# Substitutions in a nanobody against a complex I subunit

Target sequence: MSTTMASLAKFGPKVKELRILLSPSAVSSKGTREFLTKHYATLKRENPQLKFMIREAQGTSPKVYTRYEYGKEAMISLVDNSAEEVLEKIKDLSRC

Starting nanobody (VHH) sequence: QVQLVESGGGLVQAGGSLRLSCAASERLSSDWDVGWFRQAPGKEREFVAAIYGSLGIKDYADSVKGRFTISRDNNKNTISLQMNSLKPEDTAVYYCAAKDPESDPPGGDGFAHWGQGTQVTVSS

The predicted pose of the binder on its target:
């Protein structure tokens, strides 16, 4: 239950895209699913300039791809992370 | 080019209900984001509700939570907004909006496709 809206993470102009991949059912993605249920709408609204995509596929491990200026990309694993650990990783990405 | 057409607006007494509908000119993938915005005379357009298509997550402005329900029928290619317990403050032109998640965001509220709007007037 949420009673207060607060800024979760604001991405600067150097981050062009986030893509989160996850399994809809696997235990290794449970924290990522919970993170998205809790925070995805807020993050989308706070970052309208950001291309922010979610892809579900059976058999995939949970991860986030980040695309930066000049075509640079990075990937961070979210395997077995709790929703809170996923949020902290996303916040860390926003500070880059 | 996707075209969006709203319908269902009208005049209603405070406390009443209306259901807005938005038809899309072509089938939208289930992963598109869809939403409703509104604009009262002399004010900036404001967010009302959205469904973020990737996970089907519904989002509402605080001023309408518990009173409005957004829904989407992908087979009929329509987006709906059920508006209950209407207040005079809800008087506005209501716009349907959509965004292909694979497209670069246009800035602002992030939606690229907009309807022409339907008027909702709530009298006291």
């Amino acid at each position: 239950m949420s009673t207060t809206m607060a800024s979760l993470a604001k991405f600067g102009p150097k981050v062009k895209e986030l893509r989160i991949l996850l399994s809809p059912s696997a235990v290794s993605s449970k924290g990522t699913r919970e993170f998205l249920t809790k925070h995805y709408a807020t993050l989308k609204r706070e970052n309208p300039q950001l291309k922010f995509m979610i892809r579900e596929a059976q058999g995939t491990s949970p991860k986030v791809y980040t695309r930066y200026e000049y075509g640079k990309e990075a990937m961070i694993s979210l395997v077995d992370n709790s929703a809170e650990e996923v949020l902290e990783k996303i916040k860390d990405l926003s500070r880059c | 080019q996707v075209q969006l057409v709203e319908s269902g607006g009208g005049l209603v007494q405070a406390g009443g209900s209306l259901r807005l509908s938005c038809a899309a000119s072509e089938r939208l993938s289930s992963d598109w984001d869809v939403g409703w915005f509104r604009q009262a005379p002399g004010k900036e357009r404001e967010f009302v509700a959205a469904i973020y298509g990737s996970l089907g997550i519904k989002d509402y402005a605080d001023s309408v939570k518990g009173r409005f329900t957004i829904s989407r029928d992908n087979n009929k290619n329509t987006i709906s907004l059920q508006m209950n317990s209407l207040k005079p403050e809800d008087t506005a032109v209501y716009y349907c909006a959509a965004k292909d998640p694979e497209s670069d965001p246009p800035g602002g509220d992030g939606f690229a496709h907009w309807g022409q709007g339907t008027q909702v007037t709530v009298s006291s």

The target is NADH dehydrogenase [ubiquinone] 1 alpha subcomplex subunit 2 from Echinostomatoidea, possibly a single domain of it. The site is rich in positive charge. It spans a helical face (target Leu36, Tyr40, Ala41, Lys44 and Arg45), a loop (target Pro48 to Leu50) and a strand (target Lys51 to Glu56).

All structures here are models, and each verdict on binding comes from computation rather than measurement. Numbering is sequential along each chain, not by an antibody scheme, and residues belong to the nanobody unless assigned to the target. Each variant is made from and compared with the current lead, initially the starting design.

## 1. Aspartate in place of Tyr52

Tyr52, in CDR2, rests against target Tyr40, Ala41 and Lys44. What happens when a short acidic side chain faces this basic helix?

Result: The variant ranks far lower, and no reliable complex emerges. A complementary charge apparently cannot make up for the broad surface of the ring.

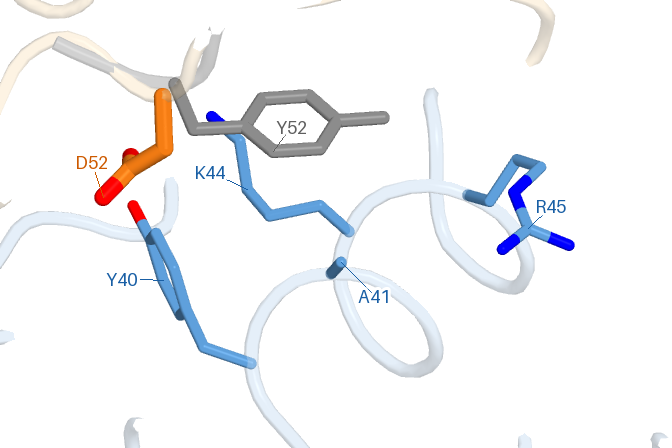
Aspartate in place of Tyr52, overlaid on the earlier pose, with the old side chain gray, the new one orange and target Tyr40, Ala41, Lys44 and Arg45 blue. The close-ups each come from a single predicted structure, whose polar contacts are dashed; the discussion ignores those that don't recur across predictions.

## 2. Isoleucine in place of Glu102

Glu102, in CDR3, makes a salt bridge with target Arg55 and a backbone hydrogen bond to target Lys51. How does a branched hydrocarbon compare?

Result: The substitution is predicted to weaken binding greatly. The nanobody cannot be placed with confidence, plausibly because isoleucine offers no charge to pair with the basic strand.

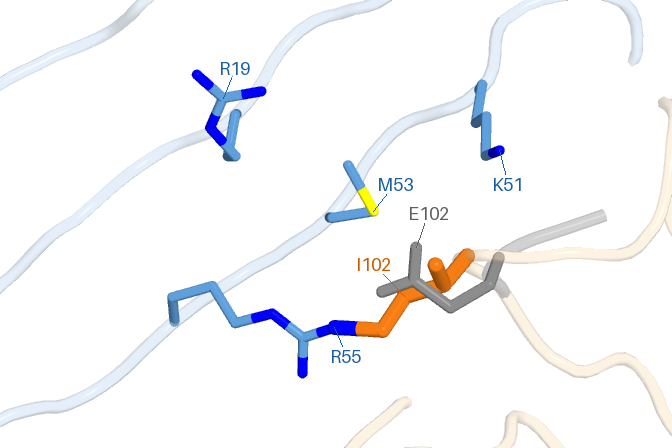
Isoleucine in place of Glu102, with target Arg19, Lys51, Met53 and Arg55.

## 3. Glutamine in place of Gly108

Gly108, in CDR3, only grazes target Pro48. What does adding a polar side chain do?

Result: The variant ranks about the same and is not kept. Glutamine finds no lasting partner. Pro106 replaces Pro105 against target Gln49, and the salt bridges from Asp31 to target Arg55 and Asp104 to target Lys51 disappear, suggesting that neither is essential here.

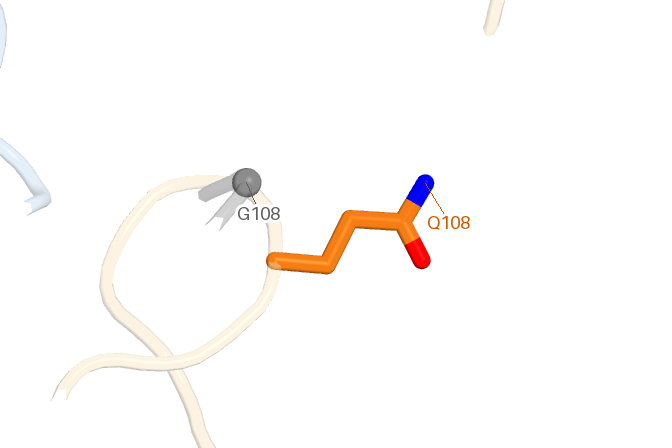
Glutamine in place of Gly108, with no target residue near enough to draw.

## 4. Lysine in place of Tyr52

The ring of Tyr52 covers target Tyr40, Ala41 and Lys44. How does a long, positively charged chain fare there?

Result: It is strongly disfavored by the calculation, which yields no dependable pose. Repulsion from target Lys44 may contribute, but since both charges fare badly, loss of the tyrosine is the simpler explanation.

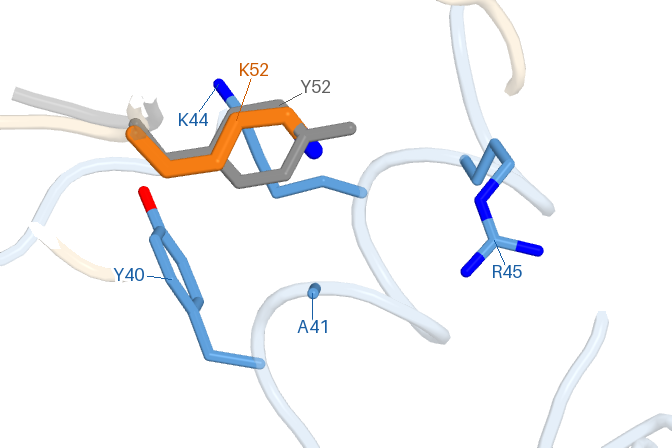
Lysine in place of Tyr52, overlaid on the earlier pose beside target Tyr40, Ala41, Lys44 and Arg45.

## 5. Arginine in place of Lys99

Lys99, in CDR3, lies close to the like charge of target Lys44. Does the form of its positive group matter?

Result: The substitution is predicted to improve binding, and this variant becomes the current lead. Arg99 remains near target Lys44, while Asp31 loses its salt bridge to target Arg55, so the contacts do not explain the gain. Arginine's more widely spread charge may be easier to accommodate.

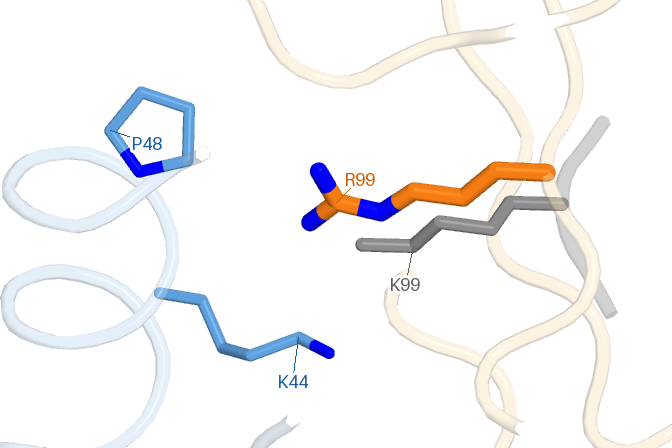
Arginine in place of Lys99, with target Lys44 and Pro48.

## 6. Leucine in place of Pro106

Pro106, in CDR3, makes no consistent contact with the target. What follows from exchanging it for a larger, more flexible residue?

Result: The variant ranks far lower and has no trustworthy pose. Proline restricts the backbone, so it may hold the loop in a shape that presents neighboring residues to the target.

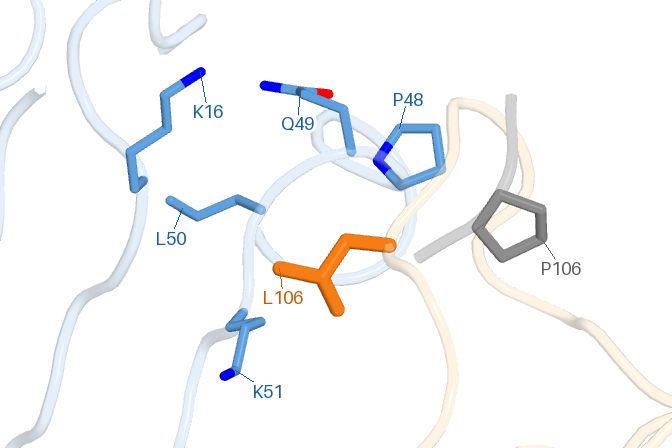
Leucine in place of Pro106, overlaid on the earlier pose near target Lys16 and Pro48 to Lys51.

## 7. Tyrosine in place of Gly110

Gly110, in CDR3, lightly brushes target Pro48. Aromatic rings can stack against proline, so what does one do here?

Result: It is predicted to impair binding severely, leaving the arrangement of the complex uncertain. The loop may lack room for a ring or need backbone angles that suit glycine.

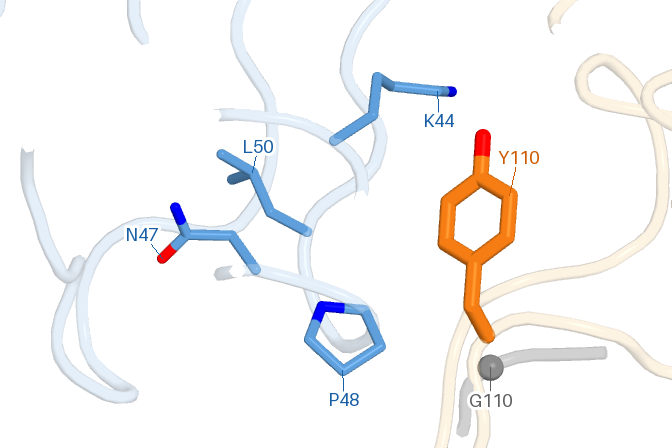
Tyrosine in place of Gly110, overlaid on the earlier pose near target Lys44, Asn47, Pro48 and Leu50.

## 8. Leucine in place of Tyr52

Tyr52 still meets target Tyr40, Ala41 and Lys44. Can an uncharged, aliphatic side chain serve the same role?

Result: The variant ranks lower. Leucine keeps target Tyr40 and Ala41 but loses target Lys44, while Ile57 picks up target Leu36. Hydrophobic bulk seems to supply only part of what tyrosine provides.

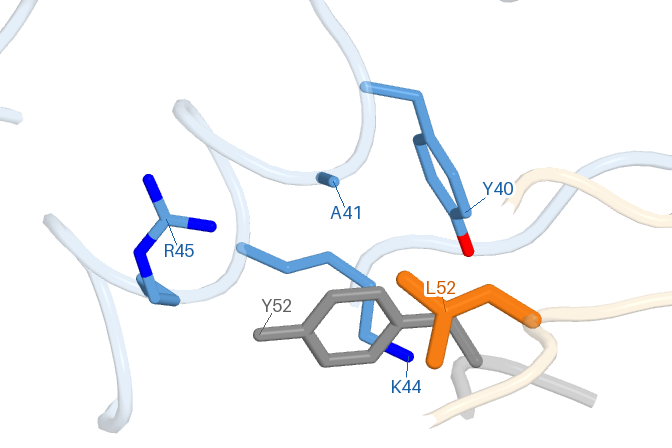
Leucine in place of Tyr52, with target Tyr40, Ala41, Lys44 and Arg45.

## 9. Methionine in place of Gly108

Gly108 sits at the fringe of the interface, just reaching target Pro48. How does a flexible, nonpolar side chain fare?

Result: The calculation strongly disfavors it and gives no reliable pose. Since the similarly sized glutamine is tolerated in the starting design, bulk alone is an unlikely cause. Methionine's hydrophobicity might draw the loop into another shape.

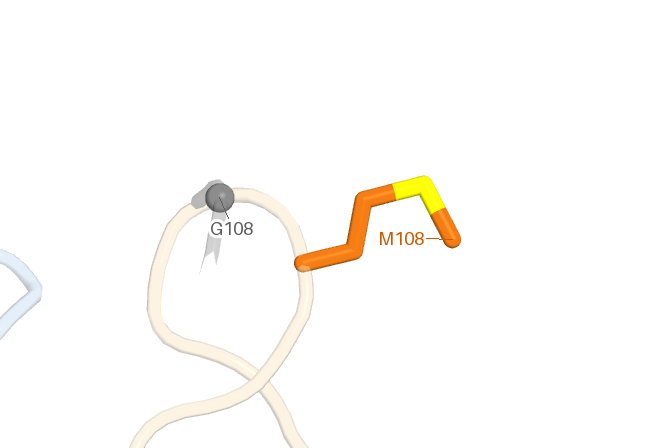
Methionine in place of Gly108, overlaid on the earlier pose, with no target residue in drawing range.

## 10. Tyrosine in place of Leu55

In the current lead, Leu55 of CDR2 leans on target Ile54. What is the effect of a larger, aromatic residue?

Result: The substitution is predicted to strengthen binding greatly and joins Arg99 in the current lead. Tyr55 contacts target Leu36, Tyr40, Ile54 and Glu56. Ser54 gains hydrogen bonds to target Tyr40 and the backbone of target Ile54, and Asp31 regains its salt bridge with target Arg55. By spanning helix and strand, the ring probably seats CDR2 more snugly.

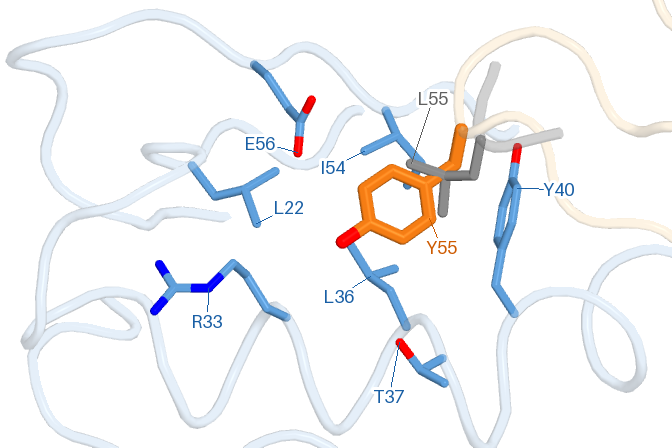
Tyrosine in place of Leu55, with target residues including Leu36, Tyr40, Ile54 and Glu56.

## 11. Leucine in place of Pro106, alongside Tyr55

Pro106 still has no regular target partner. Does leucine behave differently now that CDR2 has changed?

Result: The variant again ranks far lower. Leu106 only skims target Gln49, and Arg99 gains a hydrogen bond to the backbone of target Pro48. Packing is lost between Ser54 and target Ile54 and between Ile57 and target Ala41. These distant changes suggest that proline's rigidity helps position the whole nanobody.

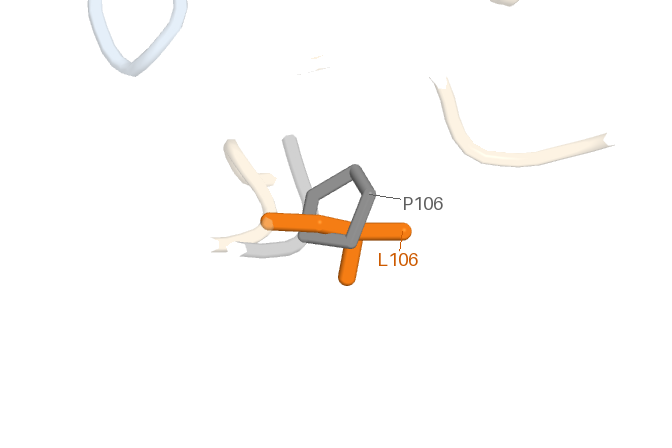
Leucine in place of Pro106, with no target residue close enough to show.

## 12. Isoleucine in place of Gly110

Gly110 remains in marginal contact with target Pro48. What does an aliphatic side chain, smaller than tyrosine, do here?

Result: Binding is predicted to weaken sharply. Ile110 lies against target Lys44 and Pro48, Tyr52 gains target Tyr40, and Ile57 gains target Leu36. However, Ser54 loses its hydrogen bonds and packing. Bulk at position 110 may create local contacts at the cost of displacing CDR2.

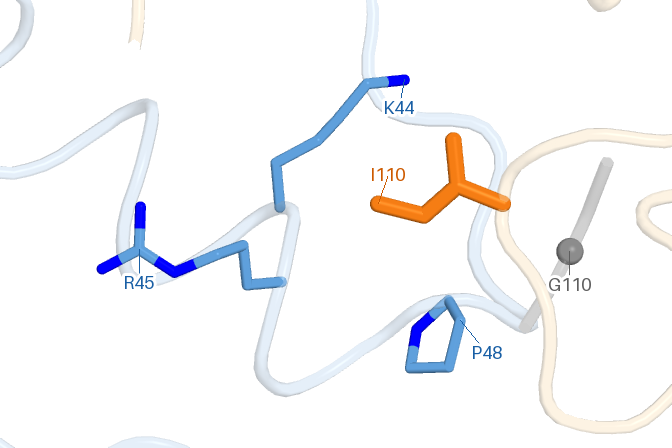
Isoleucine in place of Gly110, with target Lys44, Arg45 and Pro48.

## 13. Threonine in place of Ser103

Ser103, in CDR3, makes glancing contact with target Lys51. What comes of keeping the hydroxyl and adding a methyl group?

Result: The variant is heavily disfavored by the calculation. Thr103 has no stable target contact. Although Pro106 gains target Gln49, Asp104 loses its salt bridge to target Lys51, Ser54 its hydrogen bond to target Tyr40, and Ile57 its contact with target Ala41. Branching next to the backbone may reshape the loop.

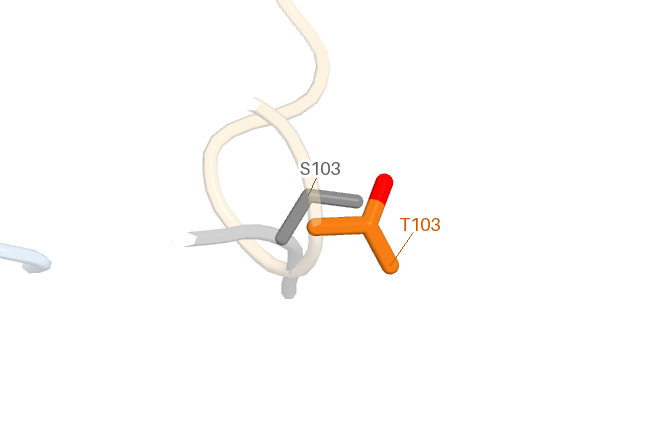
Threonine in place of Ser103, with no target residue near enough to appear.

## 14. Threonine in place of Ser54

Ser54, in CDR2, nestles against target Ile54 and hydrogen-bonds to that residue's backbone and to target Tyr40. How is an extra methyl group received here?

Result: It is predicted to impair binding greatly. Thr54 makes neither hydrogen bond and scarcely reaches target Ile54. Tyr52 replaces Tyr55 against target Tyr40, and Ile57 leaves target Ala41. The methyl probably keeps the hydroxyl from lining up with its partners.

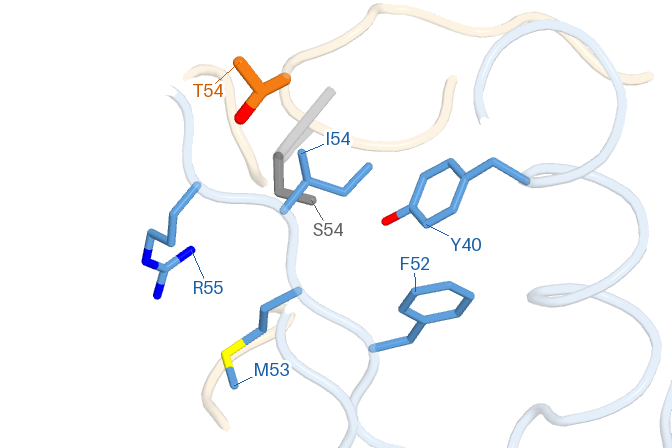
Threonine in place of Ser54, with target Tyr40 and Phe52 to Arg55.

## 15. Glycine in place of Tyr55

Tyr55 lies across target Leu36, Tyr40, Ile54 and Glu56. What happens when its side chain is traded for backbone freedom?

Result: The variant ranks far lower, with no convincing placement on the target. Glycine presumably leaves the space between helix and strand empty and may also loosen CDR2.

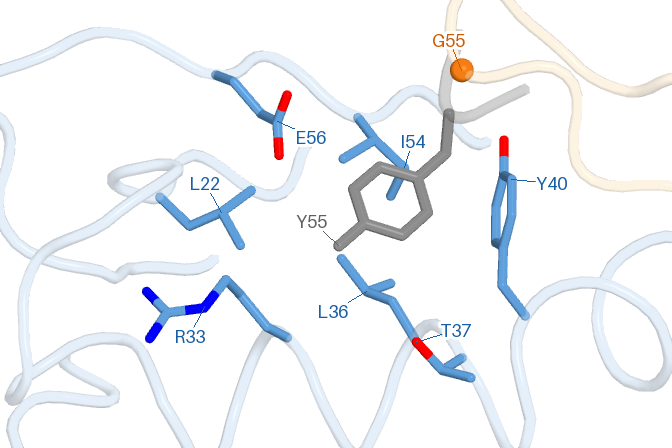
Glycine in place of Tyr55, overlaid on the earlier pose by target Leu36, Tyr40, Ile54 and Glu56.

## 16. Glutamine in place of Asp59

Asp59, in CDR2, touches target Ala41 and forms a salt bridge with target Arg45. Can a longer, neutral amide take over?

Result: Predicted binding is much weaker, and the pose is uncertain. Glutamine can form hydrogen bonds but not an ion pair, which points to a need for the negative charge, though length could also matter.

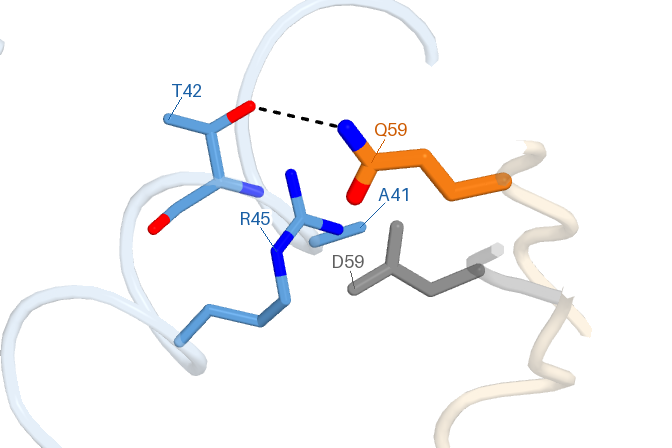
Glutamine in place of Asp59, with target Ala41, Thr42 and Arg45.

## 17. Phenylalanine in place of Tyr52

In the current lead, Tyr52 contacts target Ala41 and Lys44. How does the ring perform without its hydroxyl?

Result: The calculation strongly disfavors the change. Phe52 keeps both contacts and adds target Tyr40, but Tyr55 loses that same residue and Ile57 loses target Ala41. The hydroxyl may orient the ring to suit its neighbors, although no hydrogen bond from it to the target is identified.

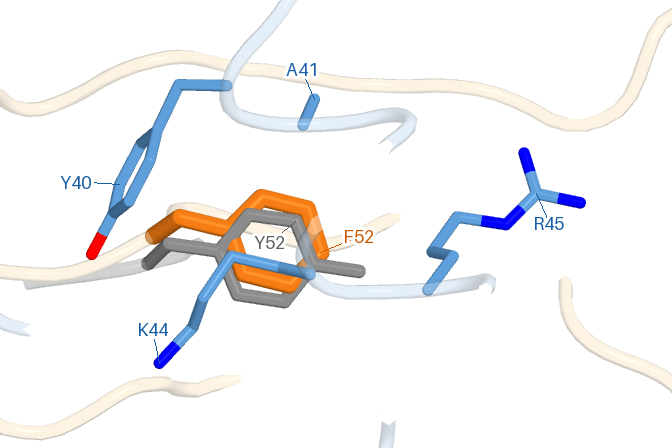
Phenylalanine in place of Tyr52, with target Tyr40, Ala41, Lys44 and Arg45.

## 18. Lysine in place of Tyr55

Tyr55 touches the acidic target Glu56 as well as target Leu36, Tyr40 and Ile54. What does a positive charge do in this setting?

Result: The variant ranks far lower and yields no well-defined complex. Any attraction to target Glu56 seems insufficient to replace a broad ring on a mostly nonpolar patch.

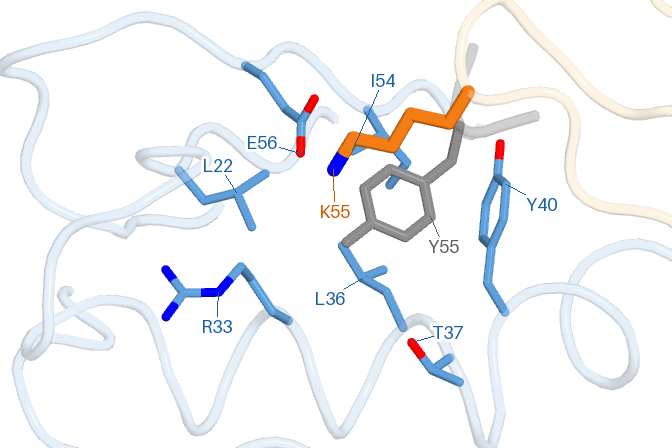
Lysine in place of Tyr55, overlaid on the earlier pose by target Leu36, Tyr40, Ile54 and Glu56.

## 19. Leucine in place of Asp59

Asp59 meets both the nonpolar target Ala41 and the charged target Arg45. How does a hydrophobic residue of similar shape compare?

Result: The substitution is predicted to impair binding severely, and no dependable pose is found. Leucine and glutamine both remove the charge, supporting the inference that the salt bridge to target Arg45 matters.

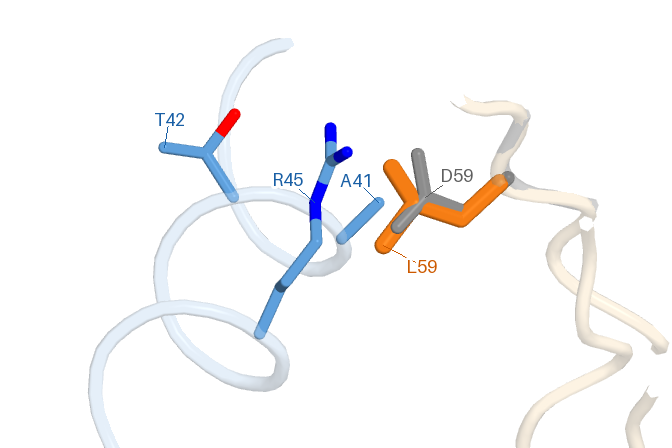
Leucine in place of Asp59, overlaid on the earlier pose near target Ala41, Thr42 and Arg45.

## What the predictions favor

The best design is variant 10, with arginine in place of Lys99 and tyrosine in place of Leu55. It ranks far higher than the starting design, and its interface is modelled with confidence.

Final sequence: QVQLVESGGGLVQAGGSLRLSCAASERLSSDWDVGWFRQAPGKEREFVAAIYGSYGIKDYADSVKGRFTISRDNNKNTISLQMNSLKPEDTAVYYCAARDPESDPPGGDGFAHWGQGTQVTVSS

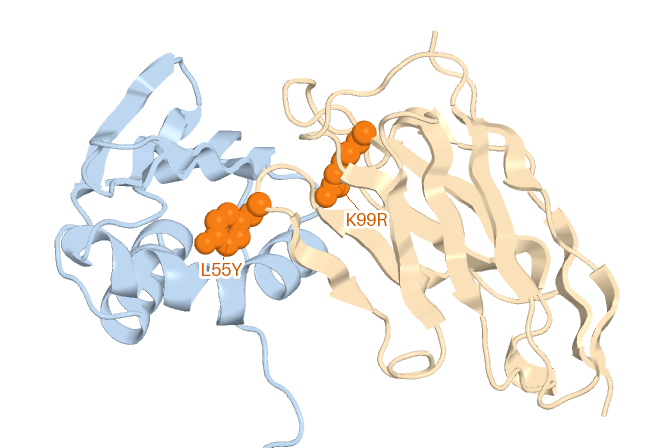
The whole final complex, with the target pale blue, the nanobody pale orange and the substituted Tyr55 and Arg99 as orange spheres.

The predictions favor a closely fitted CDR2. Tyr55 spans the target's helix and strand, Tyr52 covers target Ala41 and Lys44, and Ile57 adjoins target Tyr40 and Ala41. The small Ser54 supplies hydrogen bonds. Even close relatives, phenylalanine at 52 and threonine at 54, are strongly disfavored.

Around this core, acidic residues meet the target's positive charges. The evidence is strongest for Asp59, paired with target Arg45, and Glu102, paired with target Arg19 and Arg55. Asp31, Asp33 and Asp104 also form modelled salt bridges, but none is tested directly.

In CDR3, the predictions prefer arginine to lysine at 99 and favor keeping Ser103, Pro106 and Gly110, probably for loop shape. Position 108 tolerates glutamine but not methionine in the designs tried. Overall, the calculations argue against replacing Tyr52 or Tyr55, neutralizing Asp59 or Glu102, and adding hydrophobic bulk to the CDR3 residues at the edge of the interface.